User: The target is a phage ABA sandwich domain-containing protein from Sinorhizobium. Its site combines a glycine-rich strand, neighbouring helices, and both greasy and charged side chains. How does a 63-residue minibinder satisfy backbone hydrogen bonds and such mixed chemistry at once?

Target: MLISDLIEEIEALKRANRDVDVKIALTVGWQRKVELENQREGSRNVVWYWQGEATGKLPPFTASVDAALQLLGAVCGRFVGGISWVGDKDEKLATVSIVGHKYCHASTPALALCATALRIKQSHLNDD

Starting binder: MPKKFKLLIFMSGDFESEEEKQELEKKMREAAEKAETLQEALELAIEEAEKAGKPGIFYLRLF

Model: All structures and binding effects here are computed; none are measured. Initially, the binder's second strand pairs with the target's strand at Ile83, while its second helix meets target Val65, Asp66 and Trp85. Each trial alters the incumbent, the best design so far.

User: Does serine in place of Thr37 favour or disfavour binding?

Model: Neither, by prediction, so Thr37 stays. Both loop residues only graze the target's Asp66, suggesting that threonine's methyl matters little.

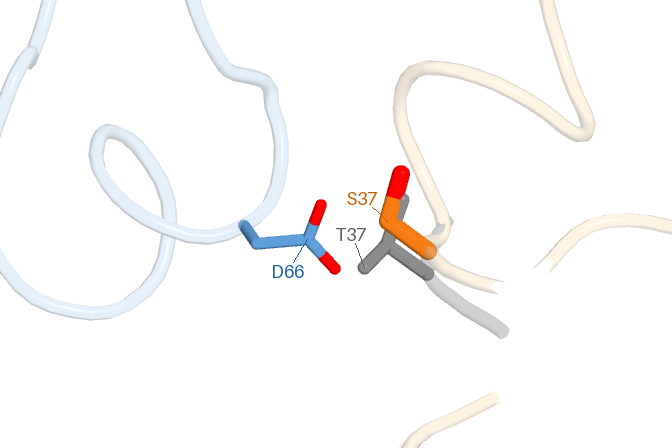
Serine in place of Thr37 near target Asp66, with the old side chain gray, the new orange and target residues blue. Dashes in these pictures mark polar contacts in a single prediction; the description keeps to bonds found in a majority of the models.

User: Do aspartate in place of Lys4 and tyrosine in place of Phe58 together improve or worsen binding?

Model: They improve predicted binding, and both carry forward. Loop position 4 has no steady target contact either way. Strand residue Tyr58 keeps phenylalanine's packing against target Trp85 and adds a backbone hydrogen bond to it. That may help, but neither swap is tested alone.

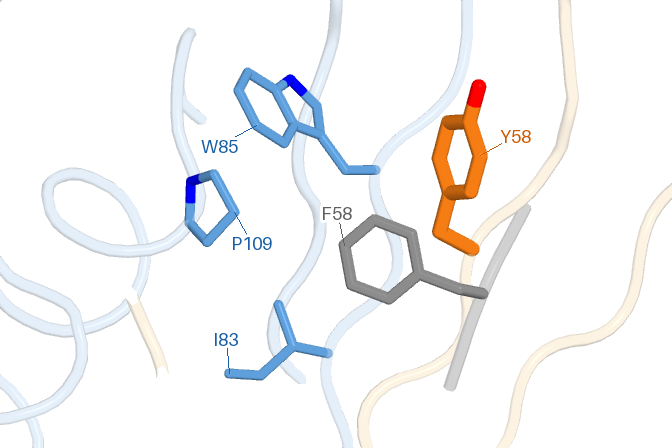
Tyrosine in place of Phe58, with target Ile83, Trp85 and Pro109.

User: Gain, loss or no change from proline in place of Leu38?

Model: A large predicted loss. Leu38, in the second helix, rests against target Val65 and Asp66 and hydrogen-bonds to Asp66 through its backbone. Proline lacks a backbone NH, which may be why the variant cannot be placed reliably.

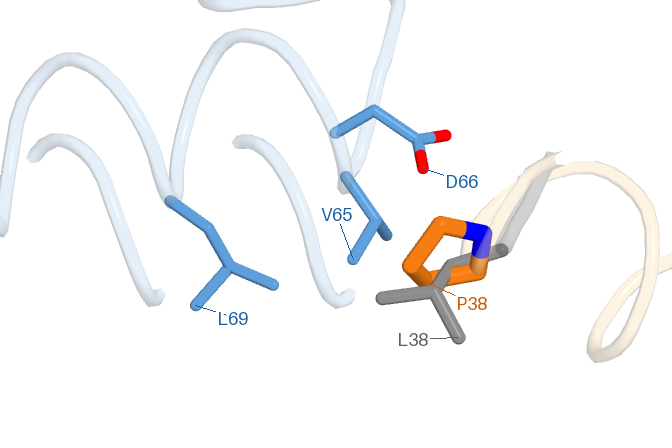
Proline in place of Leu38, overlaid beside target Val65, Asp66 and Leu69.

User: With lysine in place of Ile57, how would the binder fare?

Model: Likely far better, and it becomes the incumbent. This strand position moves from target Val86 to Gly87 as the binder shifts. The binder's Tyr58 now pairs with Gly87's backbone, and its Glu50 reaches target Lys89. The benefit plausibly comes from this realignment.

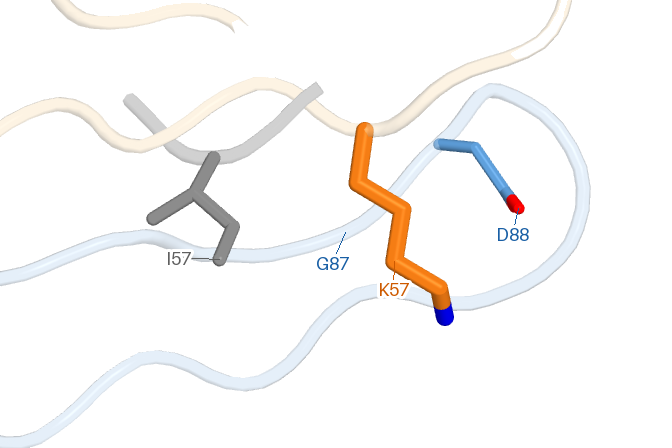
Lysine in place of Ile57, overlaid beside target Gly87 and Asp88.

User: Might isoleucine in place of Gln39 be expected to bind more poorly?

Model: Yes, far poorer binding is expected. Helix residue Gln39 lies against target Ser64 and hydrogen-bonds to Val65's backbone and to Asp66. Isoleucine's side chain cannot hydrogen-bond, and the binder docks differently, putting it against target Thr95 and Tyr103.

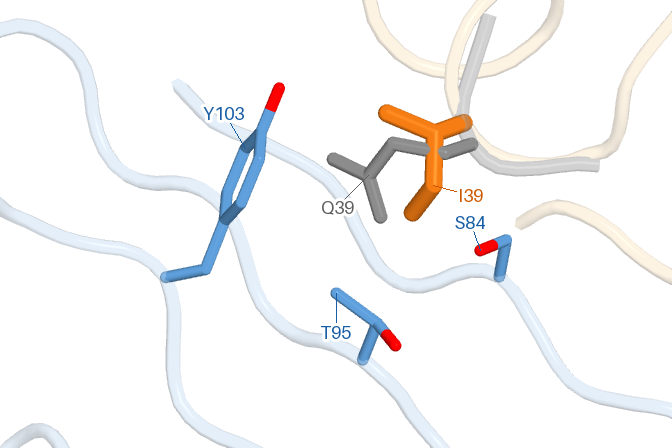
Isoleucine in place of Gln39, overlaid beside target Ser84, Thr95 and Tyr103.

User: Does asparagine in place of Phe63 favour or disfavour binding?

Model: It strongly disfavours predicted binding. The terminal phenylalanine only brushes target Gly81 and Gly82. Asparagine hydrogen-bonds to the backbone of target Phe79, but the binder shifts, and its Tyr58 pairs with target Trp85 instead of Gly87.

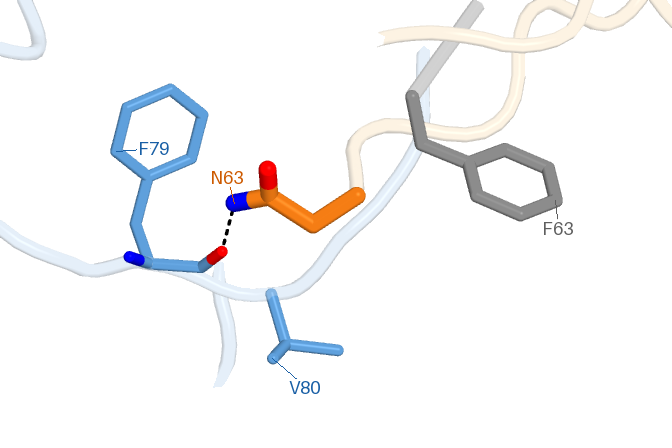
Asparagine in place of Phe63, overlaid beside target Phe79 and Val80.

User: Do glutamine in place of Glu50 and phenylalanine in place of Tyr59 improve or worsen binding?

Model: They greatly worsen predicted binding. Helix position 50 loses its charge and its contact with target Lys89. Strand position 59 keeps target Ser84 but leaves Val86, and the shifted binder loses its Gly87 pairing. Either swap could be responsible.

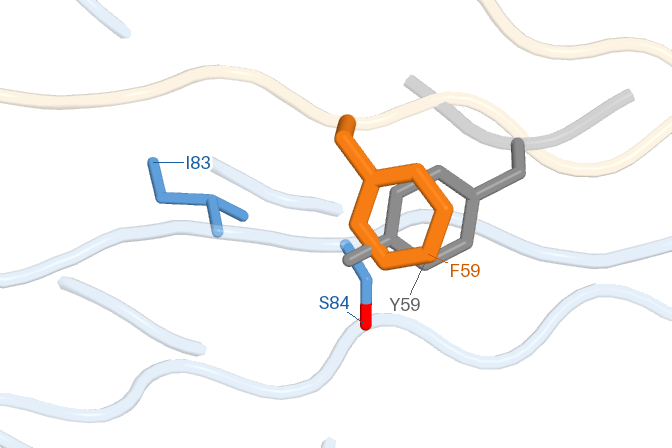
Phenylalanine in place of Tyr59, overlaid beside target Ile83 and Ser84.

User: Gain, loss or no change from asparagine in place of Arg61?

Model: No change is predicted, so Arg61 stays. On the strand, arginine touches target Gly82 and hydrogen-bonds to Ser97, whereas asparagine merely skims Ile83 and Ser84. Arginine's contacts seem dispensable.

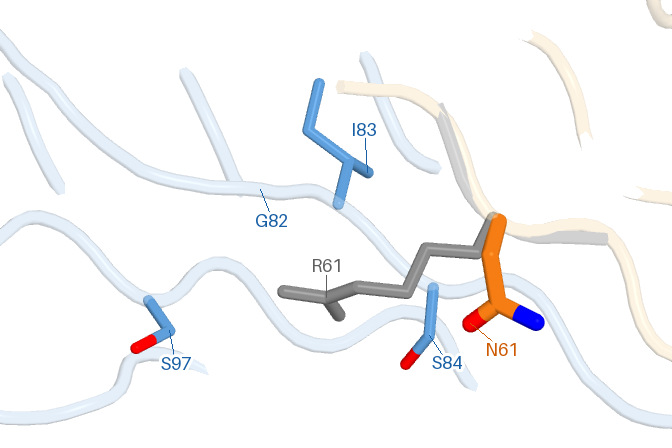
Asparagine in place of Arg61, with target Gly82, Ile83, Ser84 and Ser97.

User: How would lysine in place of Phe63 fare?

Model: Likely far worse than the incumbent. Lysine trades a faint touch on the target's glycines for one on its Phe79, and the binder again slips from its pairing with target Gly87.

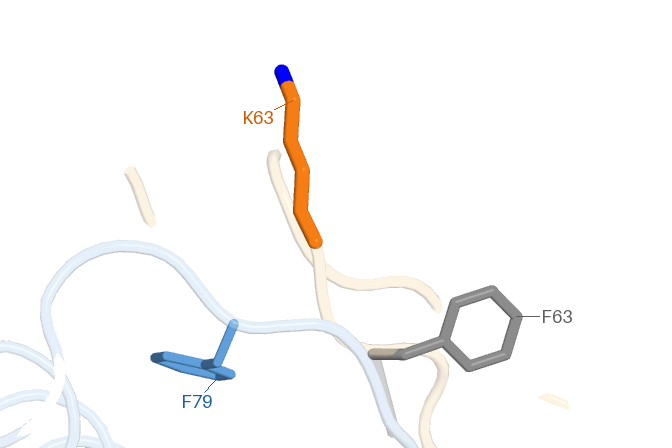
Lysine in place of Phe63, overlaid beside target Phe79.

User: Might phenylalanine in place of Arg61 bind more poorly?

Model: Yes, the prediction is far poorer. The ring hardly engages target Gly81, Gly82 or Ile83, and contacts with target Gly87 and Lys89 are lost. Since asparagine is tolerated, a bulky nonpolar ring is a likelier problem than the missing charge.

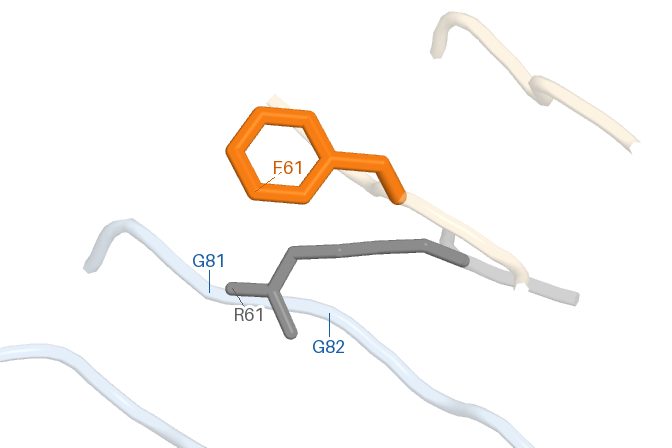
Phenylalanine in place of Arg61, overlaid beside target Gly81 and Gly82.

User: Do histidine in place of Thr37 and aspartate in place of Tyr58 favour or disfavour binding?

Model: They strongly disfavour it in the model, leaving no dependable placement. Thr37 scarcely meets the target, whereas Tyr58 lies against target Gly87, Asp88 and Lys92 and hydrogen-bonds to Lys92. Aspartate removes the ring and could repel Asp88, though histidine may contribute too.

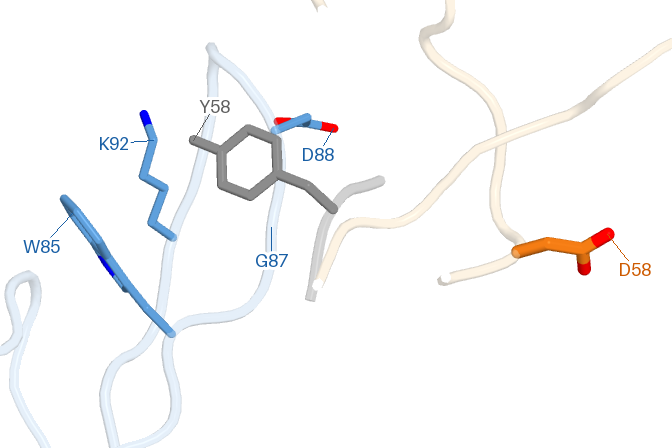
Aspartate in place of Tyr58, overlaid beside target Trp85, Gly87, Asp88 and Lys92.

User: Does asparagine in place of Ile46 improve or worsen binding?

Model: It worsens predicted binding greatly. Helix residue Ile46 presses on target Trp85, while asparagine hydrogen-bonds to target Lys92 in a shifted complex. That bond apparently cannot replace nonpolar cover for the tryptophan.

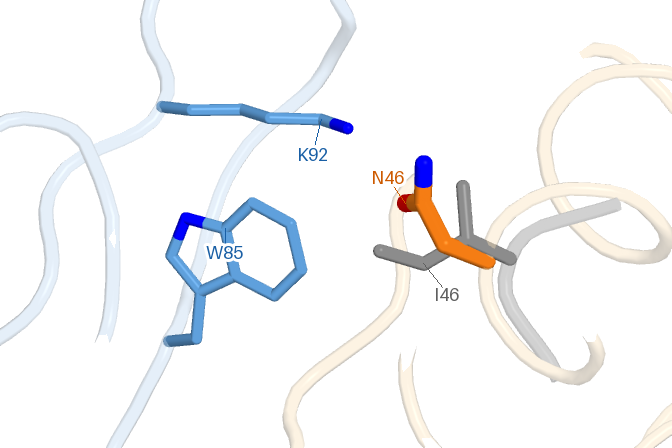
Asparagine in place of Ile46, with target Trp85 and Lys92.

User: Gain, loss or no change from glutamate in place of Phe63?

Model: A large predicted loss. Glutamate just grazes target Gly81, and the binder's Arg61 releases target Ser97. Such light contacts don't explain why all three polar replacements fare badly.

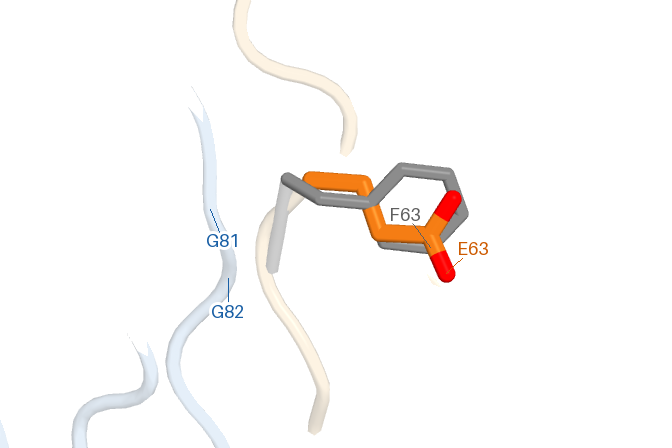
Glutamate in place of Phe63, with target Gly81 and Gly82.

User: How would histidine in place of Tyr58 fare?

Model: Likely far worse than the incumbent. Histidine gives up tyrosine's contacts with target Gly87, Asp88 and Lys92, pairing with Trp85's backbone as the binder shifts. Tyrosine's longer reach may help hold the incumbent's alignment.

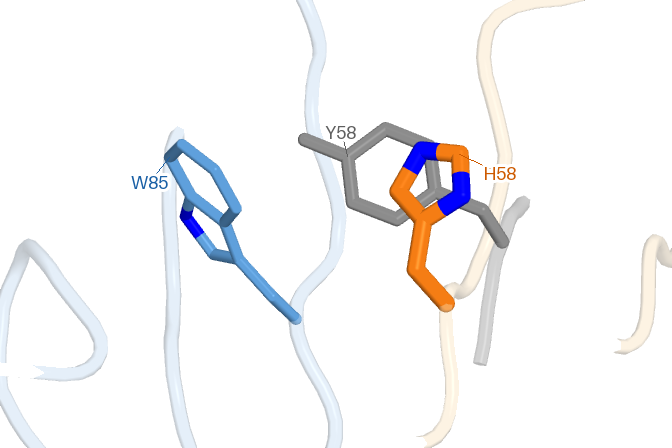
Histidine in place of Tyr58, overlaid beside target Trp85.

User: Might arginine in place of Glu50 bind more poorly?

Model: Yes, much poorer binding is expected. Glutamate sits against target Lys89, whereas arginine brings a positive charge near target Lys92. Repulsion is a plausible cause, and the binder's Tyr58 also loses its packing on that lysine.

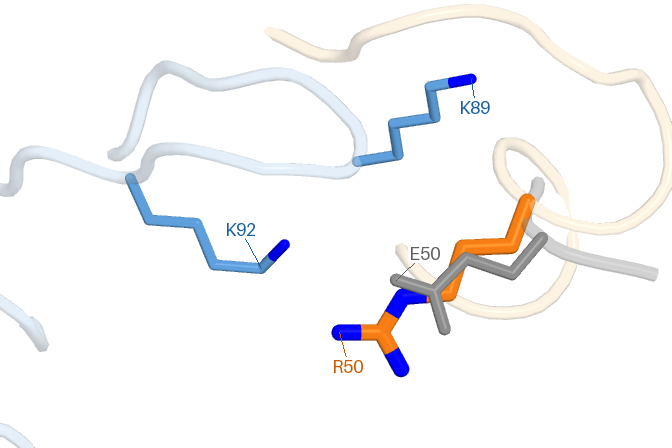
Arginine in place of Glu50, with target Lys89 and Lys92.

User: Does valine in place of Leu42 favour or disfavour binding?

Model: It strongly disfavours predicted binding. From the helix, leucine spans target Trp85 and Pro109, but valine reaches only Trp85. It is probably too short, and it also suits helices less well.

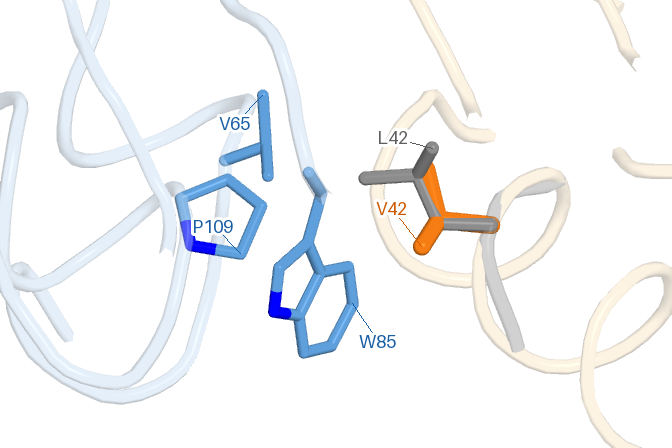
Valine in place of Leu42, with target Val65, Trp85 and Pro109.

User: Does histidine in place of Tyr59 improve or worsen binding?

Model: It improves predicted binding and joins the incumbent. Tyrosine covers target Ser84 and Val86, while histidine keeps only Val86. The binder's Arg61 also leaves target Gly82 and Ser97. These contacts don't account for the gain.

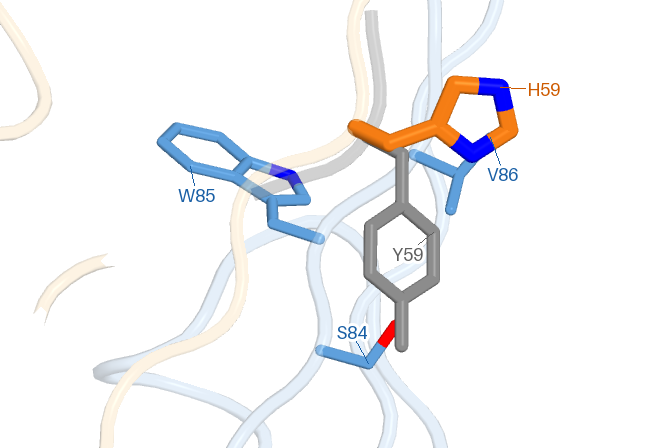
Histidine in place of Tyr59, with target Ser84, Trp85 and Val86.

User: Gain, loss or no change from methionine in place of Leu42 with glutamine in place of Ile46?

Model: A predicted loss. Methionine keeps target Trp85 and Pro109 and adds Val65. Glutamine replaces packing on Trp85 with hydrogen bonds to it and to Gly87's backbone. The binder shifts, and its Tyr58 loses the Gly87 pairing, but neither swap can be blamed alone.

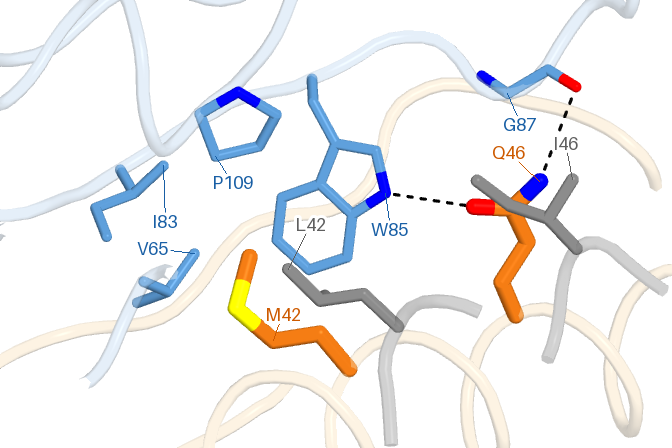
Methionine in place of Leu42 and glutamine in place of Ile46, with target Val65, Ile83, Trp85, Gly87 and Pro109.

User: Which design is best overall?

Model: The one carrying Asp4, Lys57, Tyr58 and His59. It is predicted to bind far better than the start, with a confidently modelled interface.

Its sequence: MPKDFKLLIFMSGDFESEEEKQELEKKMREAAEKAETLQEALELAIEEAEKAGKPGKYHLRLF

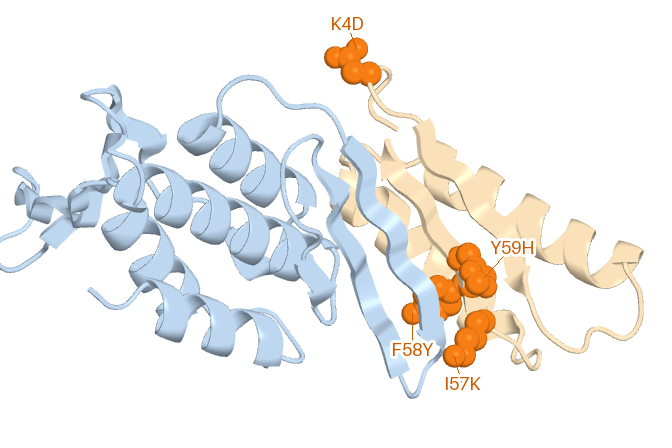
The final complex, with the target pale blue, the binder pale orange and side chains differing from the start as orange spheres.

User: What does this target want from a binder?

Model: The predictions favour a strand whose Tyr58, Leu60 and Leu62 pair with the backbone of target Gly87, Trp85 and Ile83, respectively. That strand does best with lysine at 57, tyrosine at 58, histidine at 59 and phenylalanine at 63, while 61 accepts arginine or asparagine.

On the binder's helix, they favour Leu38 and hydrogen-bonding Gln39 at target Val65 and Asp66, nonpolar Leu42 and Ile46 over target Trp85, and acidic Glu50 near the target's lysines.

They argue against proline at binder position 38, isoleucine at 39, a shorter side chain at 42, polar residues at 46 or 63, positive charge at 50, histidine at 58 and phenylalanine at 61. New hydrogen bonds seem a poor trade when they displace the pairing with target Gly87.